Nanobody variants against an Apibacter BadM/Rrf2 family transcriptional regulator

Target sequence: MFSKTSEYAIKIMIYLSANSTVDNLRQVKEVSEALNTPGPFTAKILQQLVKAGLLLSMKGKYGGFTLSRELRDIKISDIVIAVDGEKSINRCLLGLKDCSSENPCPLHHKFYRIKDDFKKYVLDSTLEV

Starting nanobody: QVQLVESGGGVVQPGRSLRLSCAASGFTFSRYLMGWYRQAPGKQRELVASINGGSRYINYADSVKGRFTISRDNSKNTMYLQMNSLKPEDTAVYYCAKAYSIDGNDADYWGQGTQVTVSS

Computed backbone of the complex, before any changes:
């Protein structure tokens, strides 16, 4: 369901929600070690999350990252879009090039409910759940 | 299309006040860190104040702390800078920006700026 990048981005957001504040920021090294991910990959994801307005960053010796929004204002879809783009959440579940509501494949109506439920119960969920 | 439009600049005497506004469009304003920056002639652009989407985290440059107040009204997609006790040293072009860090100069998009002149 999620790319590896989106999976790690969600894990990063969950980690920071539990382990950071504006007074106790977490640096790339701390996040990388906690999630057992390479430092450069972690740094790239953190920057994408900052650019999307999901994280605050602070520079300098005591700088680092924390959440920019309240947990109830952060949807899973916000995180996925930040690192994989908006098209990643709107594509056909089968990945068929021409499958859409305007040009449905033979299975479109069967998978439409699964896609709708995934959006409703997963993508639209916030970090507060 | 992201647009940021500053207003409220002008010429004032020292000790007086001005209120700057930044009207934002083309993005979900309430979700993003915003900042006020200024650039005096011959100097680098510097952060004046920044505020996150929920107004929970606010930062000020030391030179303006206690005199300037940043705020935002997410229902109007507008950020404000109340500038009290203005000094000649506050003379600069003031820019609003969609910022990346609470205390840095990195930003996605910049407004065109509004001139503030404090003349003795």

The site centres on a target strand, Leu56 to Met58, followed by Lys59. It also takes in the target's Val50 to Gly53 at a helix end, Val22, the Ser68 to Glu70 loop and helical Asp78. The nanobody's CDR3 runs along the strand, CDR1 meets the helix end and Asp78, and CDR2 reaches Val22 and the loop.

Numbering is sequential along each chain and follows no antibody scheme. Residues belong to the binder unless marked as the target's. All structures and outcomes here are computed, not measured. Each candidate is built on the working design, the best one so far.

1. With Arg31Ser in place, the binder is predicted to underperform the starting design. In CDR1, Arg31 forms a salt bridge with target Asp78 and lies against target Arg69 despite their shared charge. Serine is probably too short for either contact, and the candidate has no reliable placement. Arg31 stays.

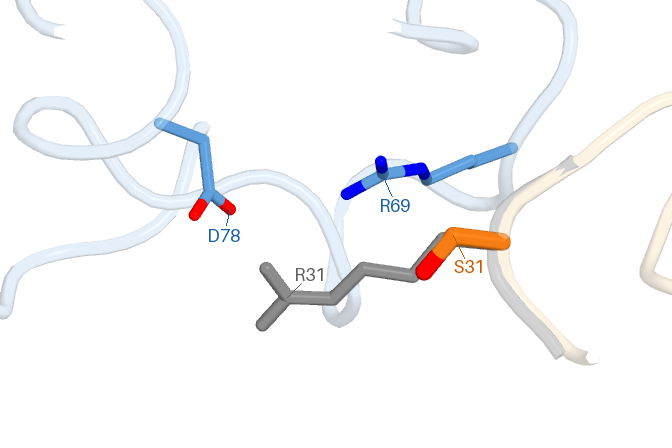
Arg31Ser beside target Arg69 and Asp78, with the old side chain gray, the new one orange and target residues blue. Only one of the repeated predictions is pictured each time, with dashes for its possible hydrogen bonds; the text follows the consensus of the predictions, so the two can differ.

2. Benchmarked against the working design, the Tyr100Arg and Ser101Gly candidate ranks far lower for predicted binding. In CDR3, Tyr100 rests on target Val50 and Lys51 and its backbone hydrogen-bonds to target Ser57, which Ser101 also touches. The new arrangement is uncertain. Arginine may repel target Lys51 and glycine may loosen the loop, but their effects cannot be separated.

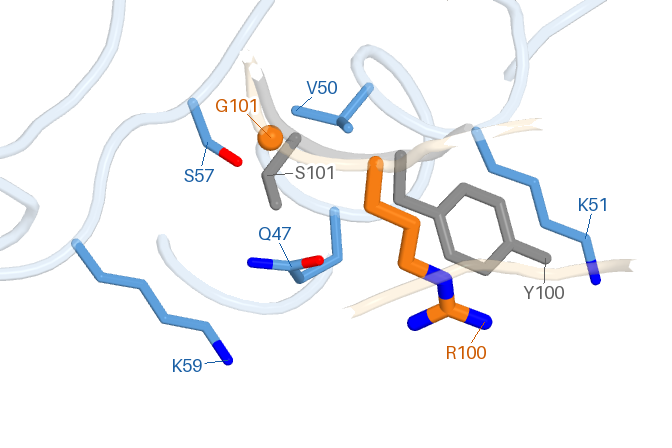
Tyr100Arg and Ser101Gly with target Val50, Lys51 and Ser57.

3. The candidate carrying Tyr57Arg and Asp108Asn is compared with the working design, and its predicted binding is worse. Tyr57 in CDR2 covers target Val22 and Leu56, while Asp108 in CDR3 only grazes target Lys51. No dependable complex emerges. A charge plausibly suits that hydrophobic patch poorly, though either mutation could be responsible.

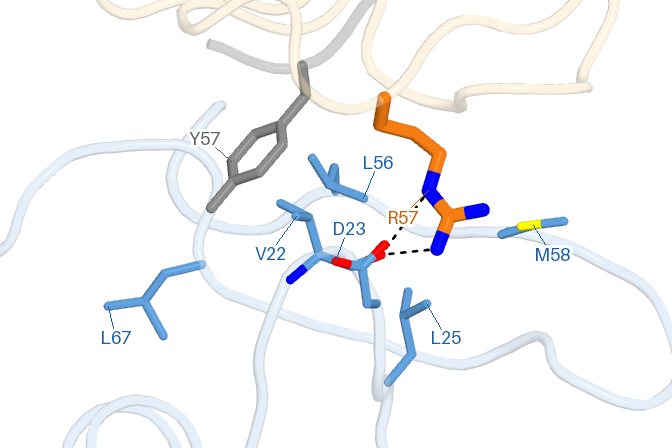
Tyr57Arg near target Val22, Leu56 and Met58.

4. With Tyr100Ile, the binder is expected to fall short of the working design. The tyrosine lies on target Val50 and Lys51, whereas the isoleucine cannot be placed with confidence. Hydrophobicity alone seems insufficient here, and branching close to the backbone may be awkward.

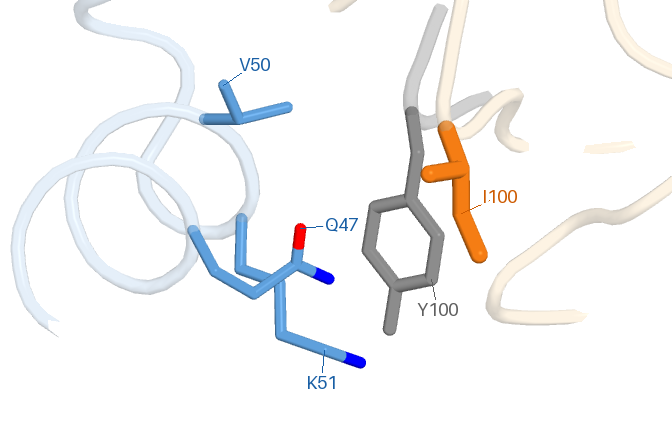
Tyr100Ile with target Gln47, Val50 and Lys51.

5. Set against the working design, Tyr100Gln with Ile102Leu ranks higher for predicted binding. Gln100 only brushes target Val50 and Ser57, giving up the tyrosine's packing. Leu102 keeps the backbone-to-backbone hydrogen bond with target Ser57 and the contact with target Met58, and adds target Leu56. Asp108 also gains a salt bridge to target Lys51. These gains may outweigh the lost ring, but neither mutation earns the credit alone. Both carry forward.

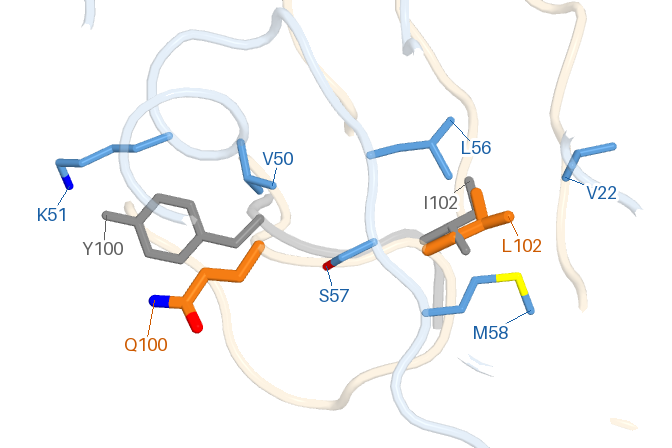
Tyr100Gln and Ile102Leu among target Val50, Lys51, Leu56, Ser57 and Met58.

6. The Tyr32Gln candidate is weighed against the new working design, and its modelled binding is worse. In CDR1, Tyr32 sits on target Ala52 and Gly53. Glutamine instead hydrogen-bonds to the backbone of target Lys51, while Leu33 picks up target Leu56. These additions apparently fail to repay the lost nonpolar contact at the helix end.

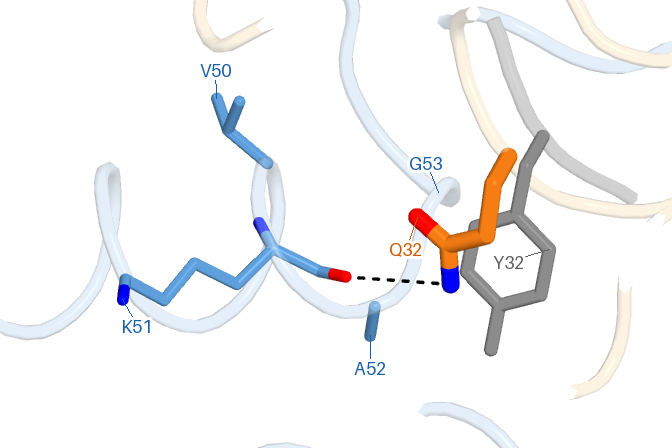
Tyr32Gln beside target Lys51, Ala52 and Gly53.

7. With Tyr57Trp and Asp103Trp in place, the binder is predicted to trail the working design by a wide margin. Tyr57 covers target Val22 and Leu56, and Asp103 in CDR3 lies on target Met58 while hydrogen-bonding to the backbone of target Lys59 and Gly60. The candidate finds no convincing fit. Either ring could be too bulky, and tryptophan cannot accept hydrogen bonds as aspartate does.

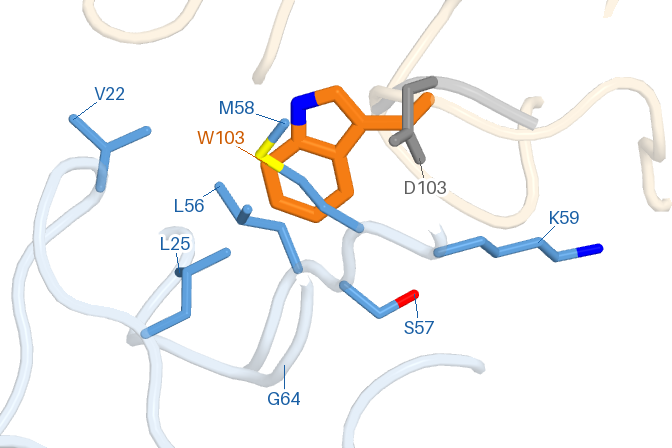
Asp103Trp, overlaid on the earlier design's pose, near target Met58 and Lys59.

8. Against the working design, Tyr32Trp with Ser101Thr ranks far lower for computed binding. Both mutations enlarge side chains already touching the target, Tyr32 at target Ala52 and Gly53 and Ser101 at target Ser57. Crowding is a reasonable guess, although the new contacts are unresolved.

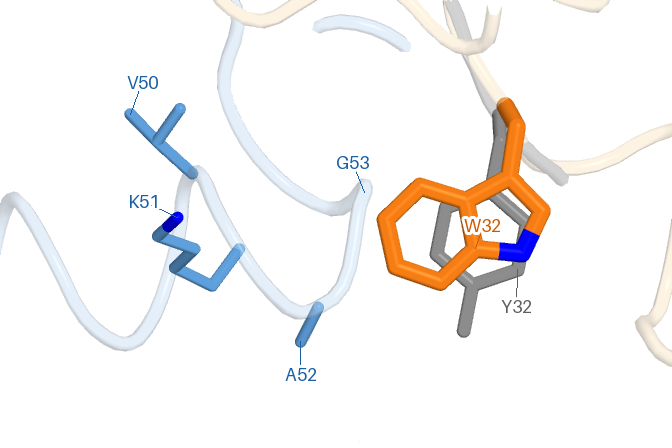
Tyr32Trp with target Val50, Lys51, Ala52 and Gly53.

9. Tyr32Trp alone is assessed against the working design, and its predicted binding is far worse. Again the complex is uncertain. The tryptophan is therefore enough for a large loss, perhaps because it cannot fit where tyrosine meets target Ala52 and Gly53. The effect of Ser101Thr remains unknown.

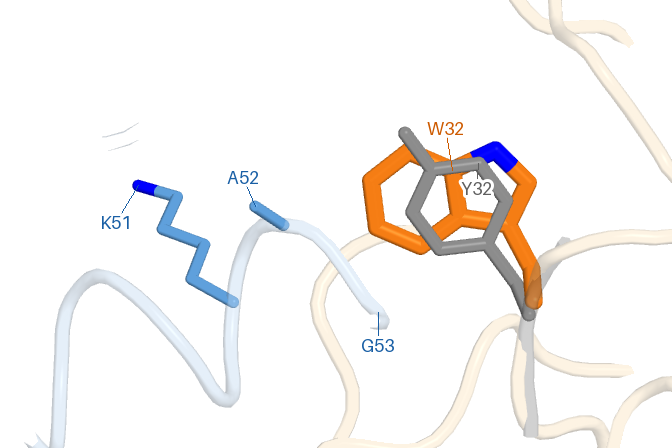
Tyr32Trp next to target Lys51, Ala52 and Gly53.

10. With Tyr57Thr and Asp103Tyr, the binder is expected to fall far behind the working design, and it has no trustworthy placement. Threonine offers less surface to target Val22 and Leu56, while tyrosine removes the carboxylate suited to the target backbone at Lys59 and Gly60. Either change could account for the drop.

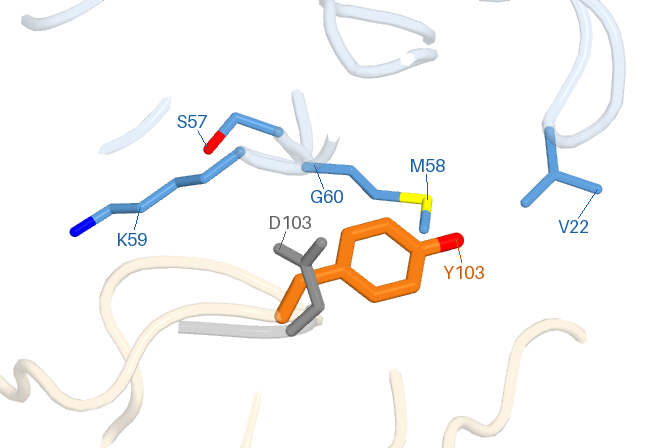
Asp103Tyr, overlaid on the earlier design's pose, with target Met58, Lys59 and Gly60.

11. Benchmarked against the working design, Arg31Val with Gln100Arg ranks far lower for predicted binding. Valine cannot replace the salt bridge to target Asp78, and arginine puts a long cation where glutamine only skims target Val50 and Ser57. The model settles on no clear geometry. Both candidates with Arg100 fare badly, but each carries a second mutation.

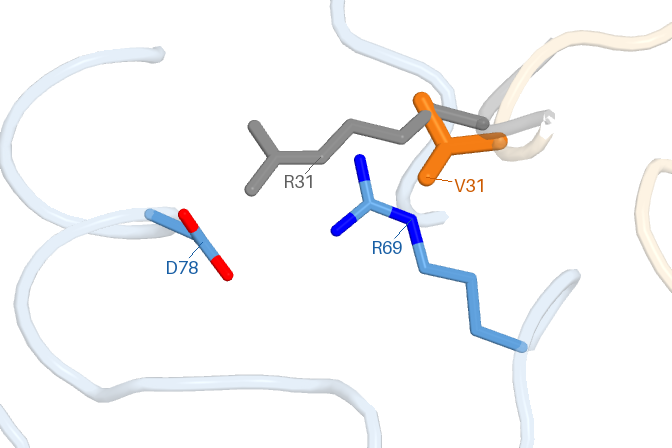
Arg31Val, overlaid on the earlier design's pose, beside target Arg69 and Asp78.

12. The candidate with Gly54Asp and Leu102Ile is compared with the working design, and its computed binding is better. Gly54 in CDR2 has no consistent contact, and Asp54 sits near the like charge of target Glu70. Ile102, the starting residue restored, keeps leucine's contacts with target Leu56, Ser57 and Met58. Leu33 now rests on target Leu56, which may help, but the contacts at the mutated positions do not explain the gain. Both mutations carry forward.

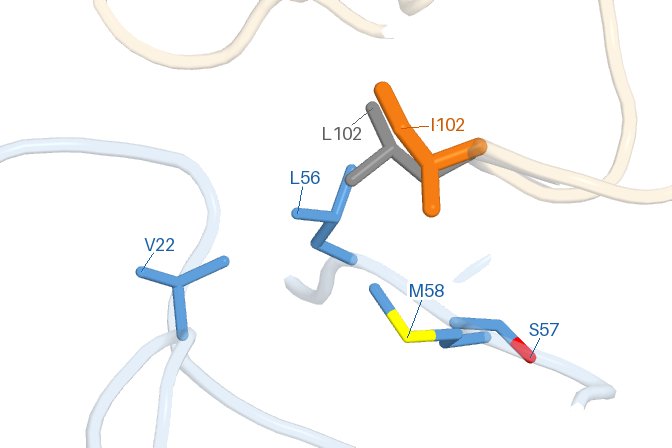
Leu102Ile against target Leu56, Ser57 and Met58.

13. With Arg56Asn in place, the binder is predicted to underperform the updated working design. Arg56 in CDR2 lies against target Glu70, whereas the shorter, neutral asparagine makes no lasting contact. Asn52 also loses its hydrogen bond to the backbone of target Ser68. A new bond from Tyr32 to the backbone of target Ala52 seems not to compensate.

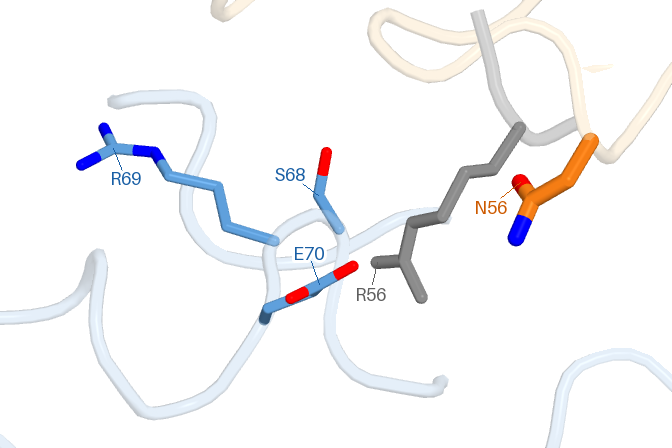
Arg56Asn near target Ser68, Arg69 and Glu70.

14. Relative to the working design, Asp103Lys ranks far lower for modelled binding. Asp103 nestles against target Met58 and Lys59 and hydrogen-bonds to the latter's backbone. The candidate cannot be positioned reliably. Lysine probably forfeits that bond while bringing a positive charge up to target Lys59.

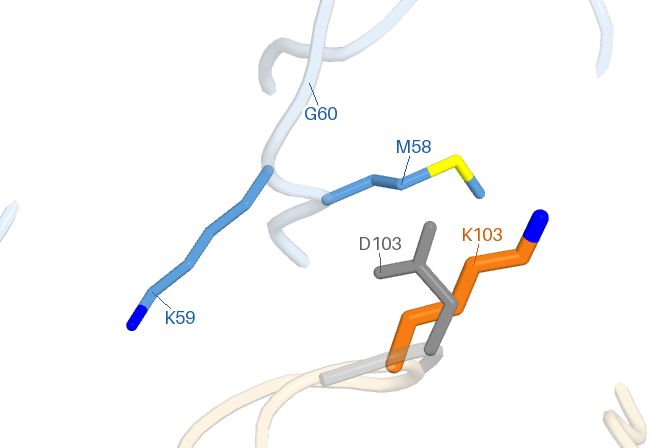
Asp103Lys with target Met58, Lys59 and Gly60.

15. Arg56Trp is weighed against the working design, and its predicted binding is far worse. The side chain leaves target Glu70 for target Val22. Asn52 gains contact with target Leu56, but Asp103 stops packing against target Lys59. The added hydrophobic contact may come at the cost of a disturbed fit elsewhere.

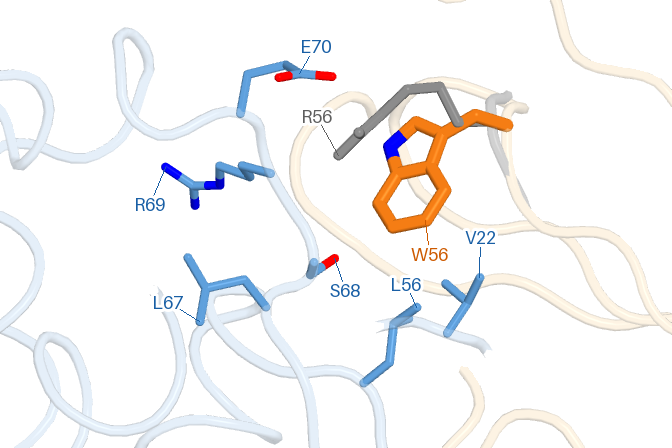
Arg56Trp among target Val22, Leu56 and Glu70.

16. With Arg31Tyr and Leu33Val in CDR1, the binder is expected to fall far below the working design. Tyr31 still leans on target Arg69 but has no salt bridge to target Asp78, and the shorter Val33 hardly reaches target Leu56. Asn52 loses its bond to the target Ser68 backbone, while Tyr32 gains one to the target Ala52 backbone. Lost charge pairing and thinner packing may both contribute.

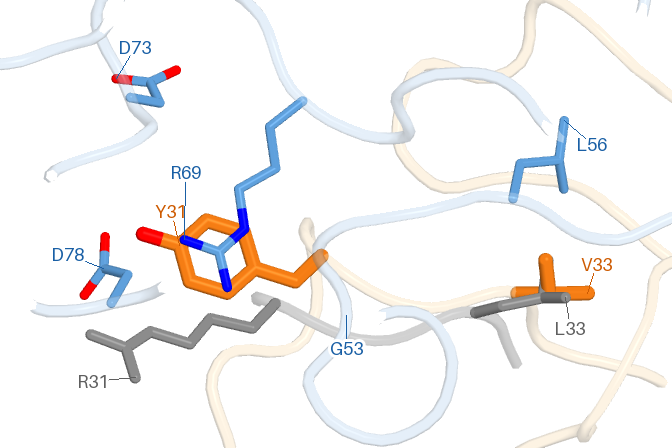
Arg31Tyr and Leu33Val with target Leu56, Arg69 and Asp78.

17. Benchmarked against the working design, Tyr32Met ranks higher for predicted binding. Methionine keeps the contact with target Ala52 and drops the one with target Gly53, so added contact is not the explanation. Given the glutamine and tryptophan results, a flexible, nonpolar side chain of moderate size may suit this helix end best. The mutation is kept.

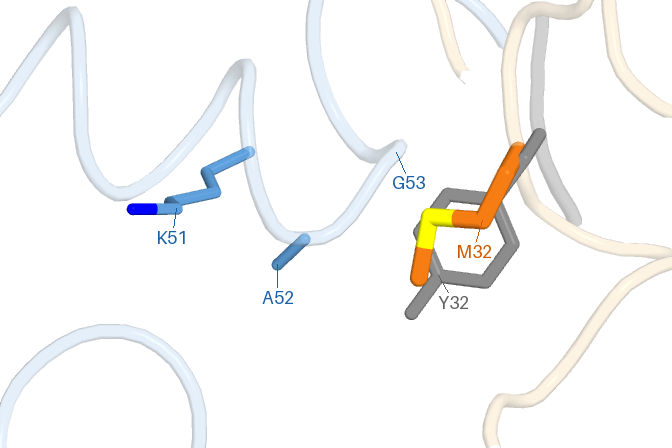
Tyr32Met beside target Lys51, Ala52 and Gly53.

The best design overall differs from the start by Tyr32Met, Gly54Asp and Tyr100Gln. It ranks far above the start for predicted binding, and its interface is modelled with confidence.

Final nanobody: QVQLVESGGGVVQPGRSLRLSCAASGFTFSRMLMGWYRQAPGKQRELVASINGDSRYINYADSVKGRFTISRDNSKNTMYLQMNSLKPEDTAVYYCAKAQSIDGNDADYWGQGTQVTVSS

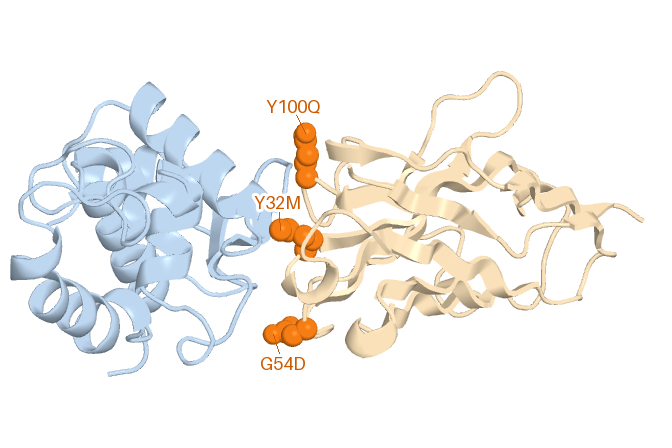
The final complex, with the target pale blue, the binder pale orange and its Met32, Asp54 and Gln100 side chains as orange spheres.

The predictions favor a binder that pairs with the target strand and covers its hydrophobic side chains. Isoleucine or leucine at 102 bonds through its backbone to target Ser57 and can cover target Leu56 and Met58. Ser101 lies alongside, Leu33 and Tyr57 share target Leu56, and Tyr57 extends to target Val22. These positions change only in paired mutations, so their individual preferences are less certain.

Around that core, the predictions favor Asp103 at the backbone of target Lys59, Arg31 bridging to target Asp78, and a medium-sized nonpolar residue at 32 against target Ala52. Asn52 and Lys98 add hydrogen bonds to the target backbone at Ser68 and Lys51. Arginine is preferred to asparagine or tryptophan at 56, although it is not among the final design's main contacts, and position 100 needs no aromatic ring.

The changes to avoid, on these predictions, are tryptophan at 32 or 56, glutamine at 32, isoleucine at 100, a reversed charge at 103 and loss of the arginine at 31.